The target is an AA1-like domain-containing protein from Aspergillus, possibly just one domain of it. The site is a patch of β-strands and neighbouring loops, mixing nonpolar, polar and acidic side chains.

Target sequence: MKPTTIATLLATAATAAAAASPVVLPRASGPFQLSDISAQVSTTTNTGSMYLIVVDTNEHDIATGCNVTWTPTPGLTPGTVVPCDYAAYALSFPDGLYADIADIYLVIETTAENILSESANITLDAAASDSPWICGGVEEGVGETKCEYDGFVDVVVGSGV

Starting binder, a 63-residue helical minibinder: DEAERRRARRLARLRRIARRYIQIFDRNERLGLMSPEQREFRRALYERFAREGVDPEELRRAA

A model of the two together, with the target as the first chain:
């Protein structure tokens, strides 16, 4: 039935047009406030771990920890979704997650368990100028990388998809 | 000396984070919004802060 509203003329087309009305986005959307963001990888043990705390400022500042563990080789497949400790929130990694944690693209979104549909994204790029994503601790021959975010970061929340 | 400065910066960062969470949890207790899951998250988080040298009770009294 979906394509039919596209193709057809009269009452069905009017129904489709009504469904496509100009929706005013929710106002006063606060950010997700992220903190305690850290990640580490050991190529010796082929282990990766990442942690952050998500505060949803639109839900009375409810807070959840989010933990990710993975094997850097072969990595987390792009688009893998990882629920947070409170399953109303989840992380995903549209570009995947591998051994190079100096550059991570991360999405935080609400799940079907949440009343609000919310989504936010952040790039953690240690190479960016004055980056708060600080990586270090890799010594010659050690095979470990450890990164930490310096402080809090507010990320803009949009309508989730 | 350098290691001492790094430790001090890390501790200061953790104290700022902890103050934010004390504010959140105390407010939500007053509003009746603390679920059992949120109470367990708070408990675990405060234990972690204490292990890292940040005492939430001390911070609350200092506020």
């Amino acid at each position: 039935m979906k394509p039919t509203t596209i193709a057809t003329l009269l009452a069905t087309a009017a129904t489709a047009a009504a469904a496509a009305s100009p929706v005013v986005l929710p106002r006063a959307s606060g950010p997700f406030q992220l903190s305690d963001i850290s990640a580490q990888v050991s190529t010796t043990t082929n282990t990766g771990s990442m942690y952050l705390i998500v505060v949803d400022t639109n839900e009375h500042d409810i807070a959840t920890g989010c933990n990710v563990t993975w094997t850097p080789t072969p990595g987390l497949t792009p688009g893998t979704v990882v629920p947070c400790d409170y399953a109303a929130y989840a992380l995903s990694f549209p570009d995947g997650l591998y051994a190079d944690i100096a550059d991570i693209y991360l999405v935080i979104e609400t799940t079907a368990e949440n009343i609000l549909s919310e989504s936010a994204n952040i790039t953690l790029d240690a190479a960016a100028s004055d980056s708060p994503w600080i990586c270090g601790g890799v010594e010659e021959g050690v095979g470990e990388t450890k990164c930490e975010y310096d402080g809090f970061v507010d990320v803009v929340v949009g309508s989730g998809v | 000396d350098e290691a001492e400065r790094r430790r001090a910066r890390r501790l200061a960062r953790l104290r700022r984070i902890a103050r934010r969470y004390i504010q959140i949890f105390d407010r939500n207790e007053r509003l009746g919004l603390m679920s059992p899951e949120q109470r367990e998250f708070r408990r675990a988080l405060y234990e972690r802060f204490a292990r890292e040298g940040v005492d939430p009770e001390e911070l609350r009294r200092a506020a």

All structures and outcomes here come from computation, so they are plausible but untested predictions. Each step is compared with the baseline, the best design so far. The first baseline is the starting binder, which has no reliable placement on the target.

## Step 1: position 24

What does I24->Y do in the binder's first helix? It is predicted to impair binding. Neither version docks convincingly, so contacts cannot explain the difference.

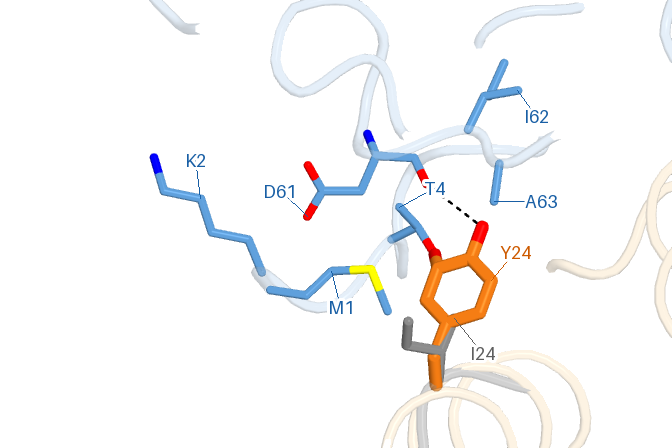
I24->Y near target D61, I62 and A63, with the old binder laid onto the new pose; old side chains are gray, new ones orange and target residues blue. Only one of the repeated predictions is pictured each time, with dashes for its possible hydrogen bonds; the text goes by what most predictions agree on, which may be fewer bonds.

## Step 2: position 45

How does L45->E fare in the second helix? The variant is expected to be a weaker binder. A nonpolar side chain becomes an acid, but with both placements uncertain, no particular contact can be blamed.

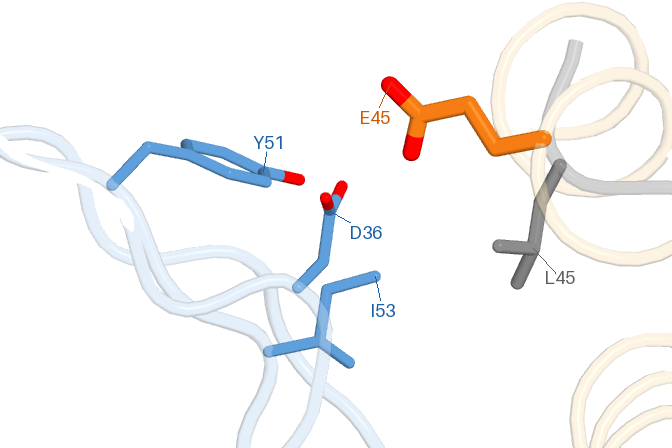
L45->E near target D36, Y51 and I53, with the old binder laid onto the new pose.

## Step 3: position 21

What happens when Y21->F removes a hydroxyl from the first helix? This is predicted to improve binding greatly. The binder now settles into a definite position, with F21 against target I53 and V55. These nonpolar strand residues probably suit a plain ring better than one with a hydroxyl to bury. F21 enters the baseline.

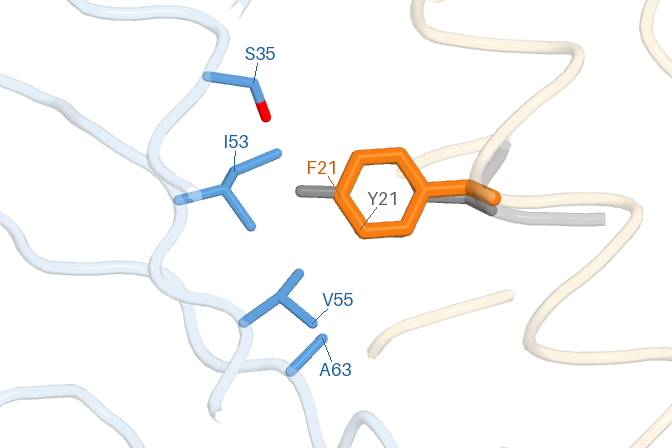
Y21->F with target S35, I53, V55 and A63.

## Step 4: position 33

What is the effect of L33->A in the loop after the first helix? It is predicted to diminish binding. Leucine rests on target H60, whereas alanine, presumably too short, makes no lasting contact.

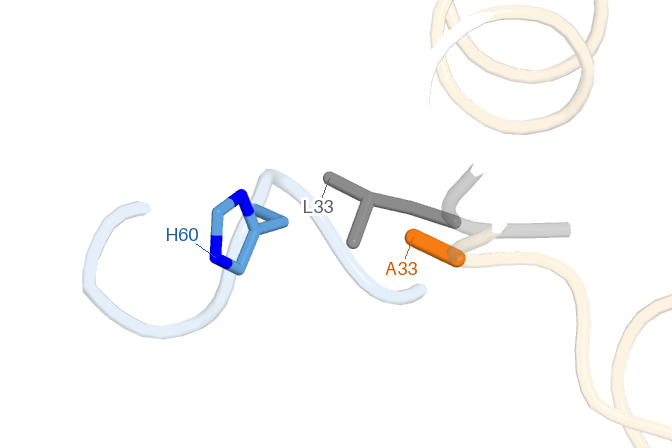
L33->A with target H60.

## Step 5: position 10

How does the first helix respond to R10->W? A weaker binder is expected. Arginine only grazes target E148, and tryptophan finds no stable partner. Even a loosely placed positive charge may help beside this acid.

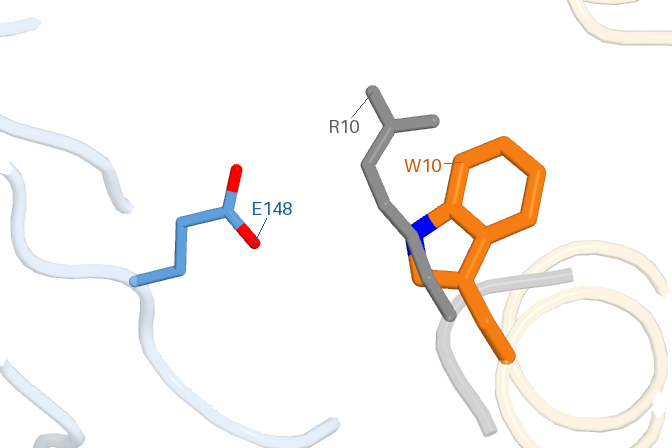
R10->W with target E148.

## Step 6: position 24

What comes of the small change I24->V? It is predicted to impair binding severely. Isoleucine lies against target V55 and D61, and with valine the placement becomes unreliable. Since tyrosine also fared worse, albeit before the binder docked clearly, the position seems to need a close fit.

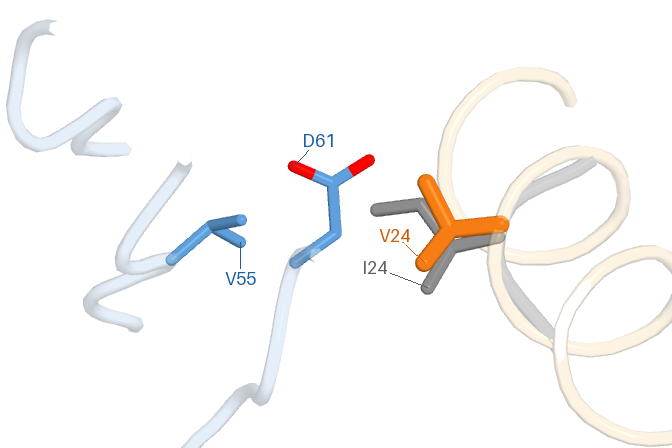
I24->V with target V55 and D61, the variant laid onto the earlier pose.

## Step 7: position 27

And R27->F, further along that helix? Binding is predicted to diminish sharply. Arginine forms a salt bridge with target D61 and a hydrogen bond to the backbone of target H60. Phenylalanine can do neither and loses touch, which a new contact between binder F41 and target G65 does not offset.

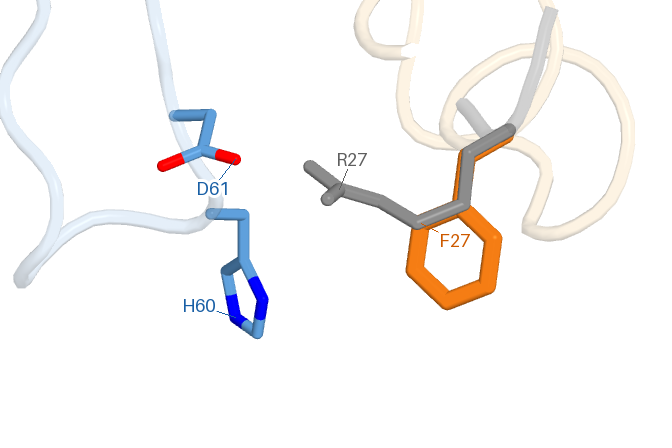
R27->F with target H60 and D61.

## Step 8: position 37

What follows from E37->Q in the second helix? It is predicted to boost binding. Glutamate only brushes target Y86, while glutamine packs against it. Binder I17 and Q38 gain contacts with target D36 and A63 respectively, though binder R13 loses its salt bridge to target D150. A neutral amide may sit more easily on this acidic target. Q37 is carried forward.

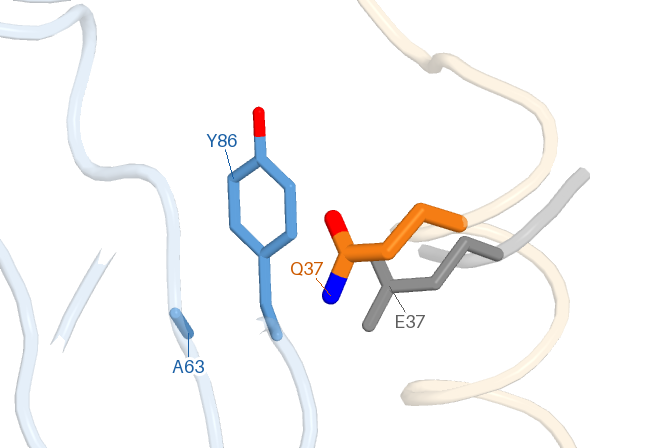
E37->Q with target A63 and Y86.

## Step 9: position 37

What about a positive charge here, with Q37->K? This is expected to be a weaker binder. Lysine loses target Y86, and binder Q38 stops packing on target A63, although the R13 salt bridge returns. Glutamine outdoes both charged residues, suggesting that neutral packing matters here more than charge attraction.

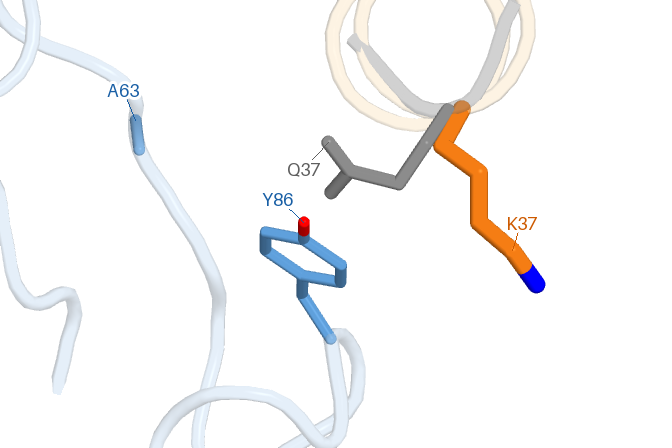
Q37->K with target A63 and Y86.

## Step 10: position 28

How does N28->H play out in the first helix? The substitution is predicted to impair binding heavily. Asparagine hydrogen-bonds to the backbone of target H60, and with histidine the binder no longer docks reliably. The larger ring probably cannot reproduce that bond's geometry.

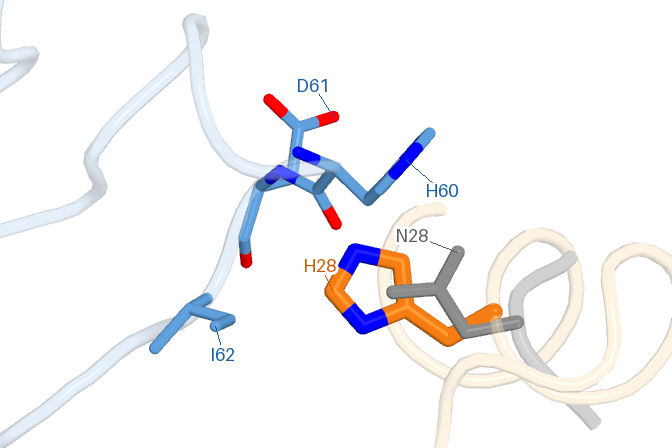
N28->H with target H60, D61 and I62, the variant laid onto the earlier pose.

## Step 11: positions 17, 47 and 56

What does I17->S/E47->A/P56->A do, with one substitution in each helix? The result is expected to be a stronger binder. I17 packs on target D36 and F152; serine keeps the F152 contact and hydrogen-bonds to target S35 and D36. Positions 47 and 56 have no lasting target contact before or after.

Elsewhere, binder L45 gains target I53, and binder R48 trades a salt bridge with target D36 for packing on target Y51. Binder I24 and Q38 stop packing on target V55 and A63 respectively. Serine plausibly suits its polar neighbours, but no substitution can be credited alone. All three join the baseline.

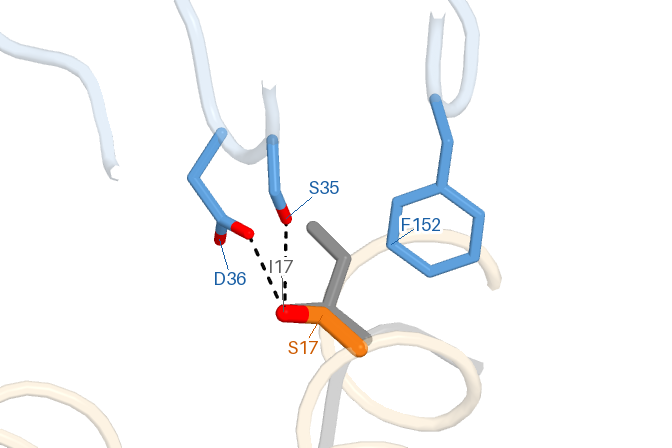
I17->S with target S35, D36 and F152.

## Step 12: position 45

Where does L45->R lead? It is predicted to diminish binding drastically. Leucine lies on target I53, and arginine leaves the placement uncertain. Together with the earlier glutamate, this suggests that either charge is unwelcome beside that nonpolar residue.

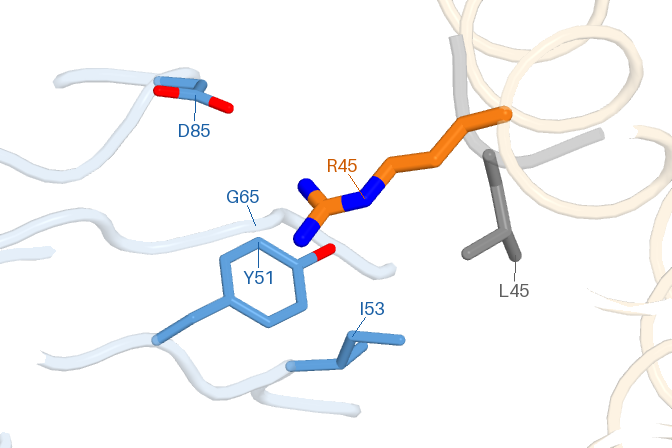
L45->R with target Y51, I53 and G65, the variant laid onto the earlier pose.

## Step 13: position 38

What does Q38->I change in the second helix? A much weaker binder is expected. Glutamine packs on target I62 and hydrogen-bonds to the backbone of target A63. The variant docks differently, with isoleucine against target I53 and T64. Its side chain cannot hydrogen-bond, so the helix may have lost an anchor.

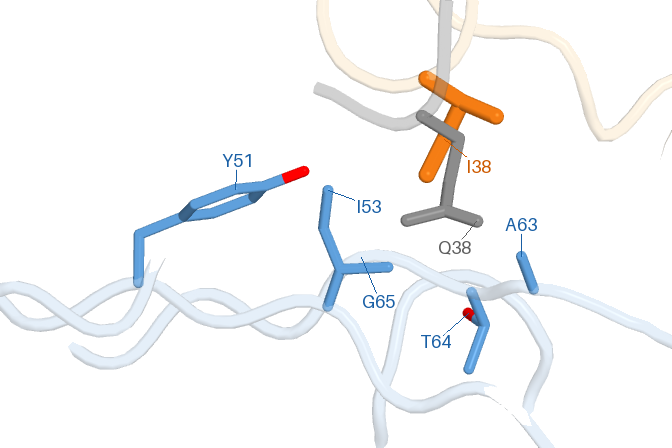
Q38->I with target I53, A63 and T64, the old binder laid onto the new pose.

## Step 14: position 21

What is the result of F21->Q? It is predicted to impair binding badly. Phenylalanine covers target S35, I53 and V55, while glutamine reaches only I53. Binder I24 and F41 pick up target V55 and G65 respectively, without making up the loss. As with tyrosine, a polar group seems ill suited to this spot.

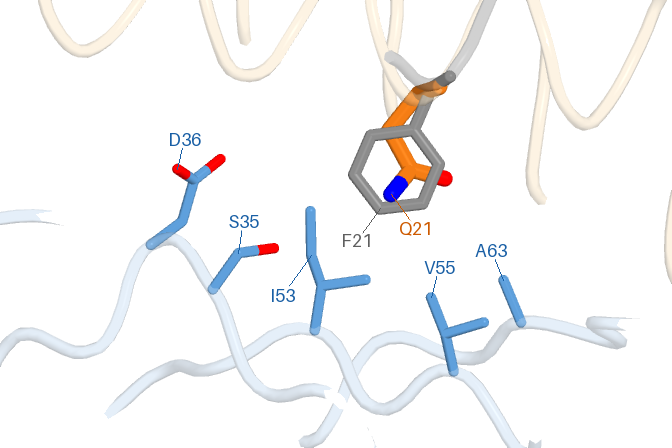
F21->Q with target S35, I53 and V55.

## Step 15: position 20

How does R20->F compare in the first helix? Predicted binding is essentially unchanged. Arginine hydrogen-bonds to target Q33 and lies against target F152. Phenylalanine packs on both, perhaps making up for the lost bond. The baseline keeps arginine.

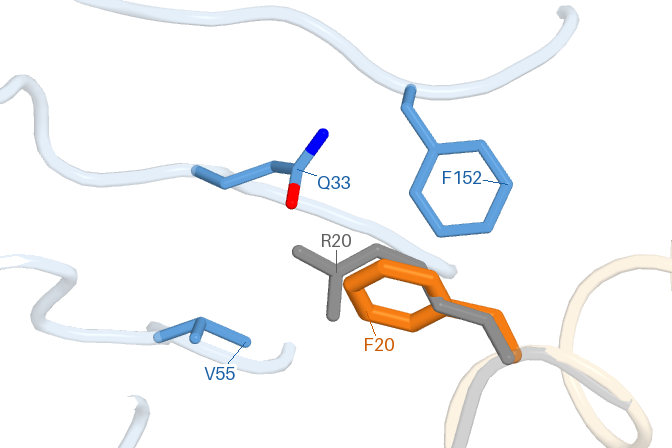
R20->F with target Q33, V55 and F152.

## Step 16: position 20

And R20->Q at the same place? This is predicted to diminish binding. Glutamine keeps both the bond to target Q33 and the contact with target F152, and binder R48 regains its salt bridge to target D36, so the contacts do not explain the decline. Possibly the larger arginine and phenylalanine cover the surface better.

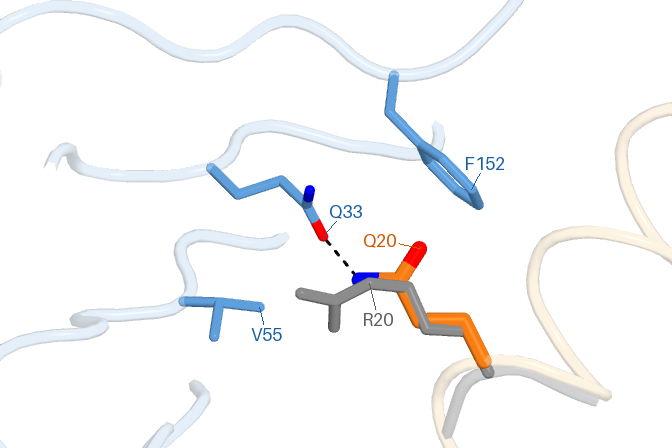
R20->Q with target Q33, V55 and F152.

## Step 17: position 43

What does the charge reversal R43->E do in the second helix? The variant is expected to bind about as well as the baseline. Neither side chain holds a contact with the target, and R43 stays.

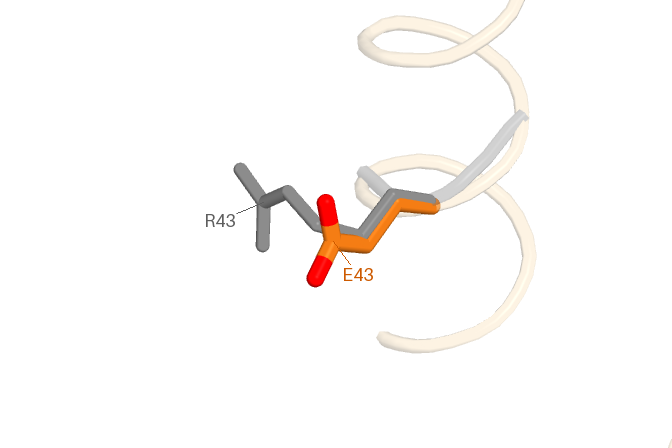
R43->E, with no target residue close enough to draw.

## Step 18: position 1

What of D1->G at the binder's N-terminus? It makes no appreciable difference to predicted binding. Neither residue engages the target, and D1 is retained.

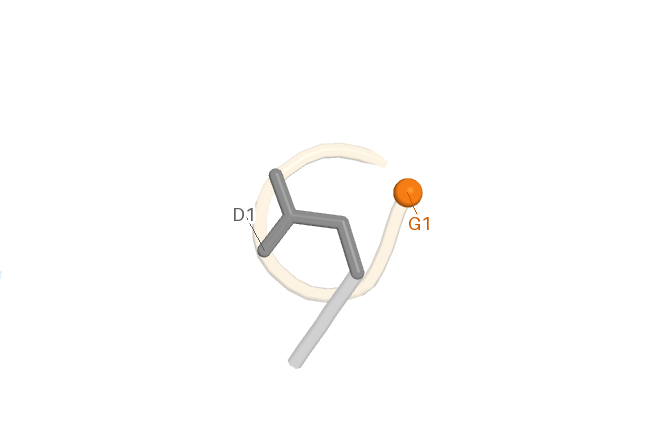
D1->G, with no target residue close enough to draw.

## The resulting design

The best design is the baseline from step 11, carrying I17->S/Y21->F/E37->Q/E47->A/P56->A. It has a confidently modelled interface and is expected to be a far stronger binder than the start.

Final sequence: DEAERRRARRLARLRRSARRFIQIFDRNERLGLMSPQQREFRRALYARFAREGVDAEELRRAA

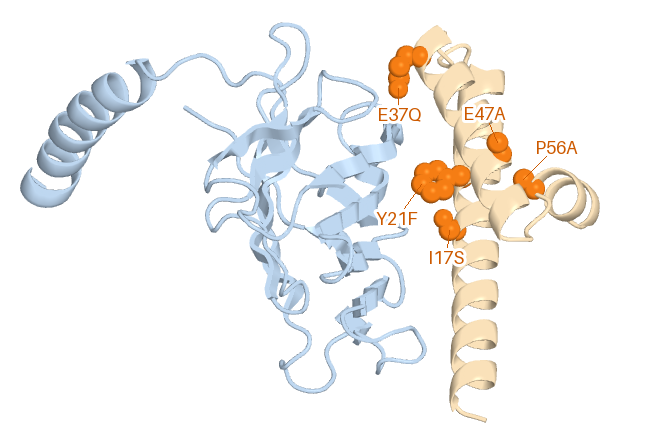
The final complex, with the target pale blue, the binder pale orange and side chains that differ from the start as orange spheres.

## What this target wants

The predictions favor a nonpolar centre, with binder F21 over target I53 and V55, and binder L45 and F41 also on I53, though F41 was never varied. Beside it, binder I24 fits against target D61 and binder L33 against target H60.

Around this centre, they favor well-matched polar groups. Binder N28 and Q38 bond to the target backbone at H60 and A63, and neutral Q37 rests on target Y86. Binder S17 bonds to target S35 and D36, though its benefit was never isolated. Arginines meet the target's acids: R27 with D61, R10 with E148, and R13 with E148 and D150. Binder position 20 accepts arginine or phenylalanine, and positions 1 and 43 tolerate the changes tried.

The predictions argue against polar groups at binder position 21, charges at 37 or 45, smaller side chains at 20, 24 or 33, and rings in place of R10, R27 or N28. They also disfavor giving up the hydrogen-bonding amide at 38.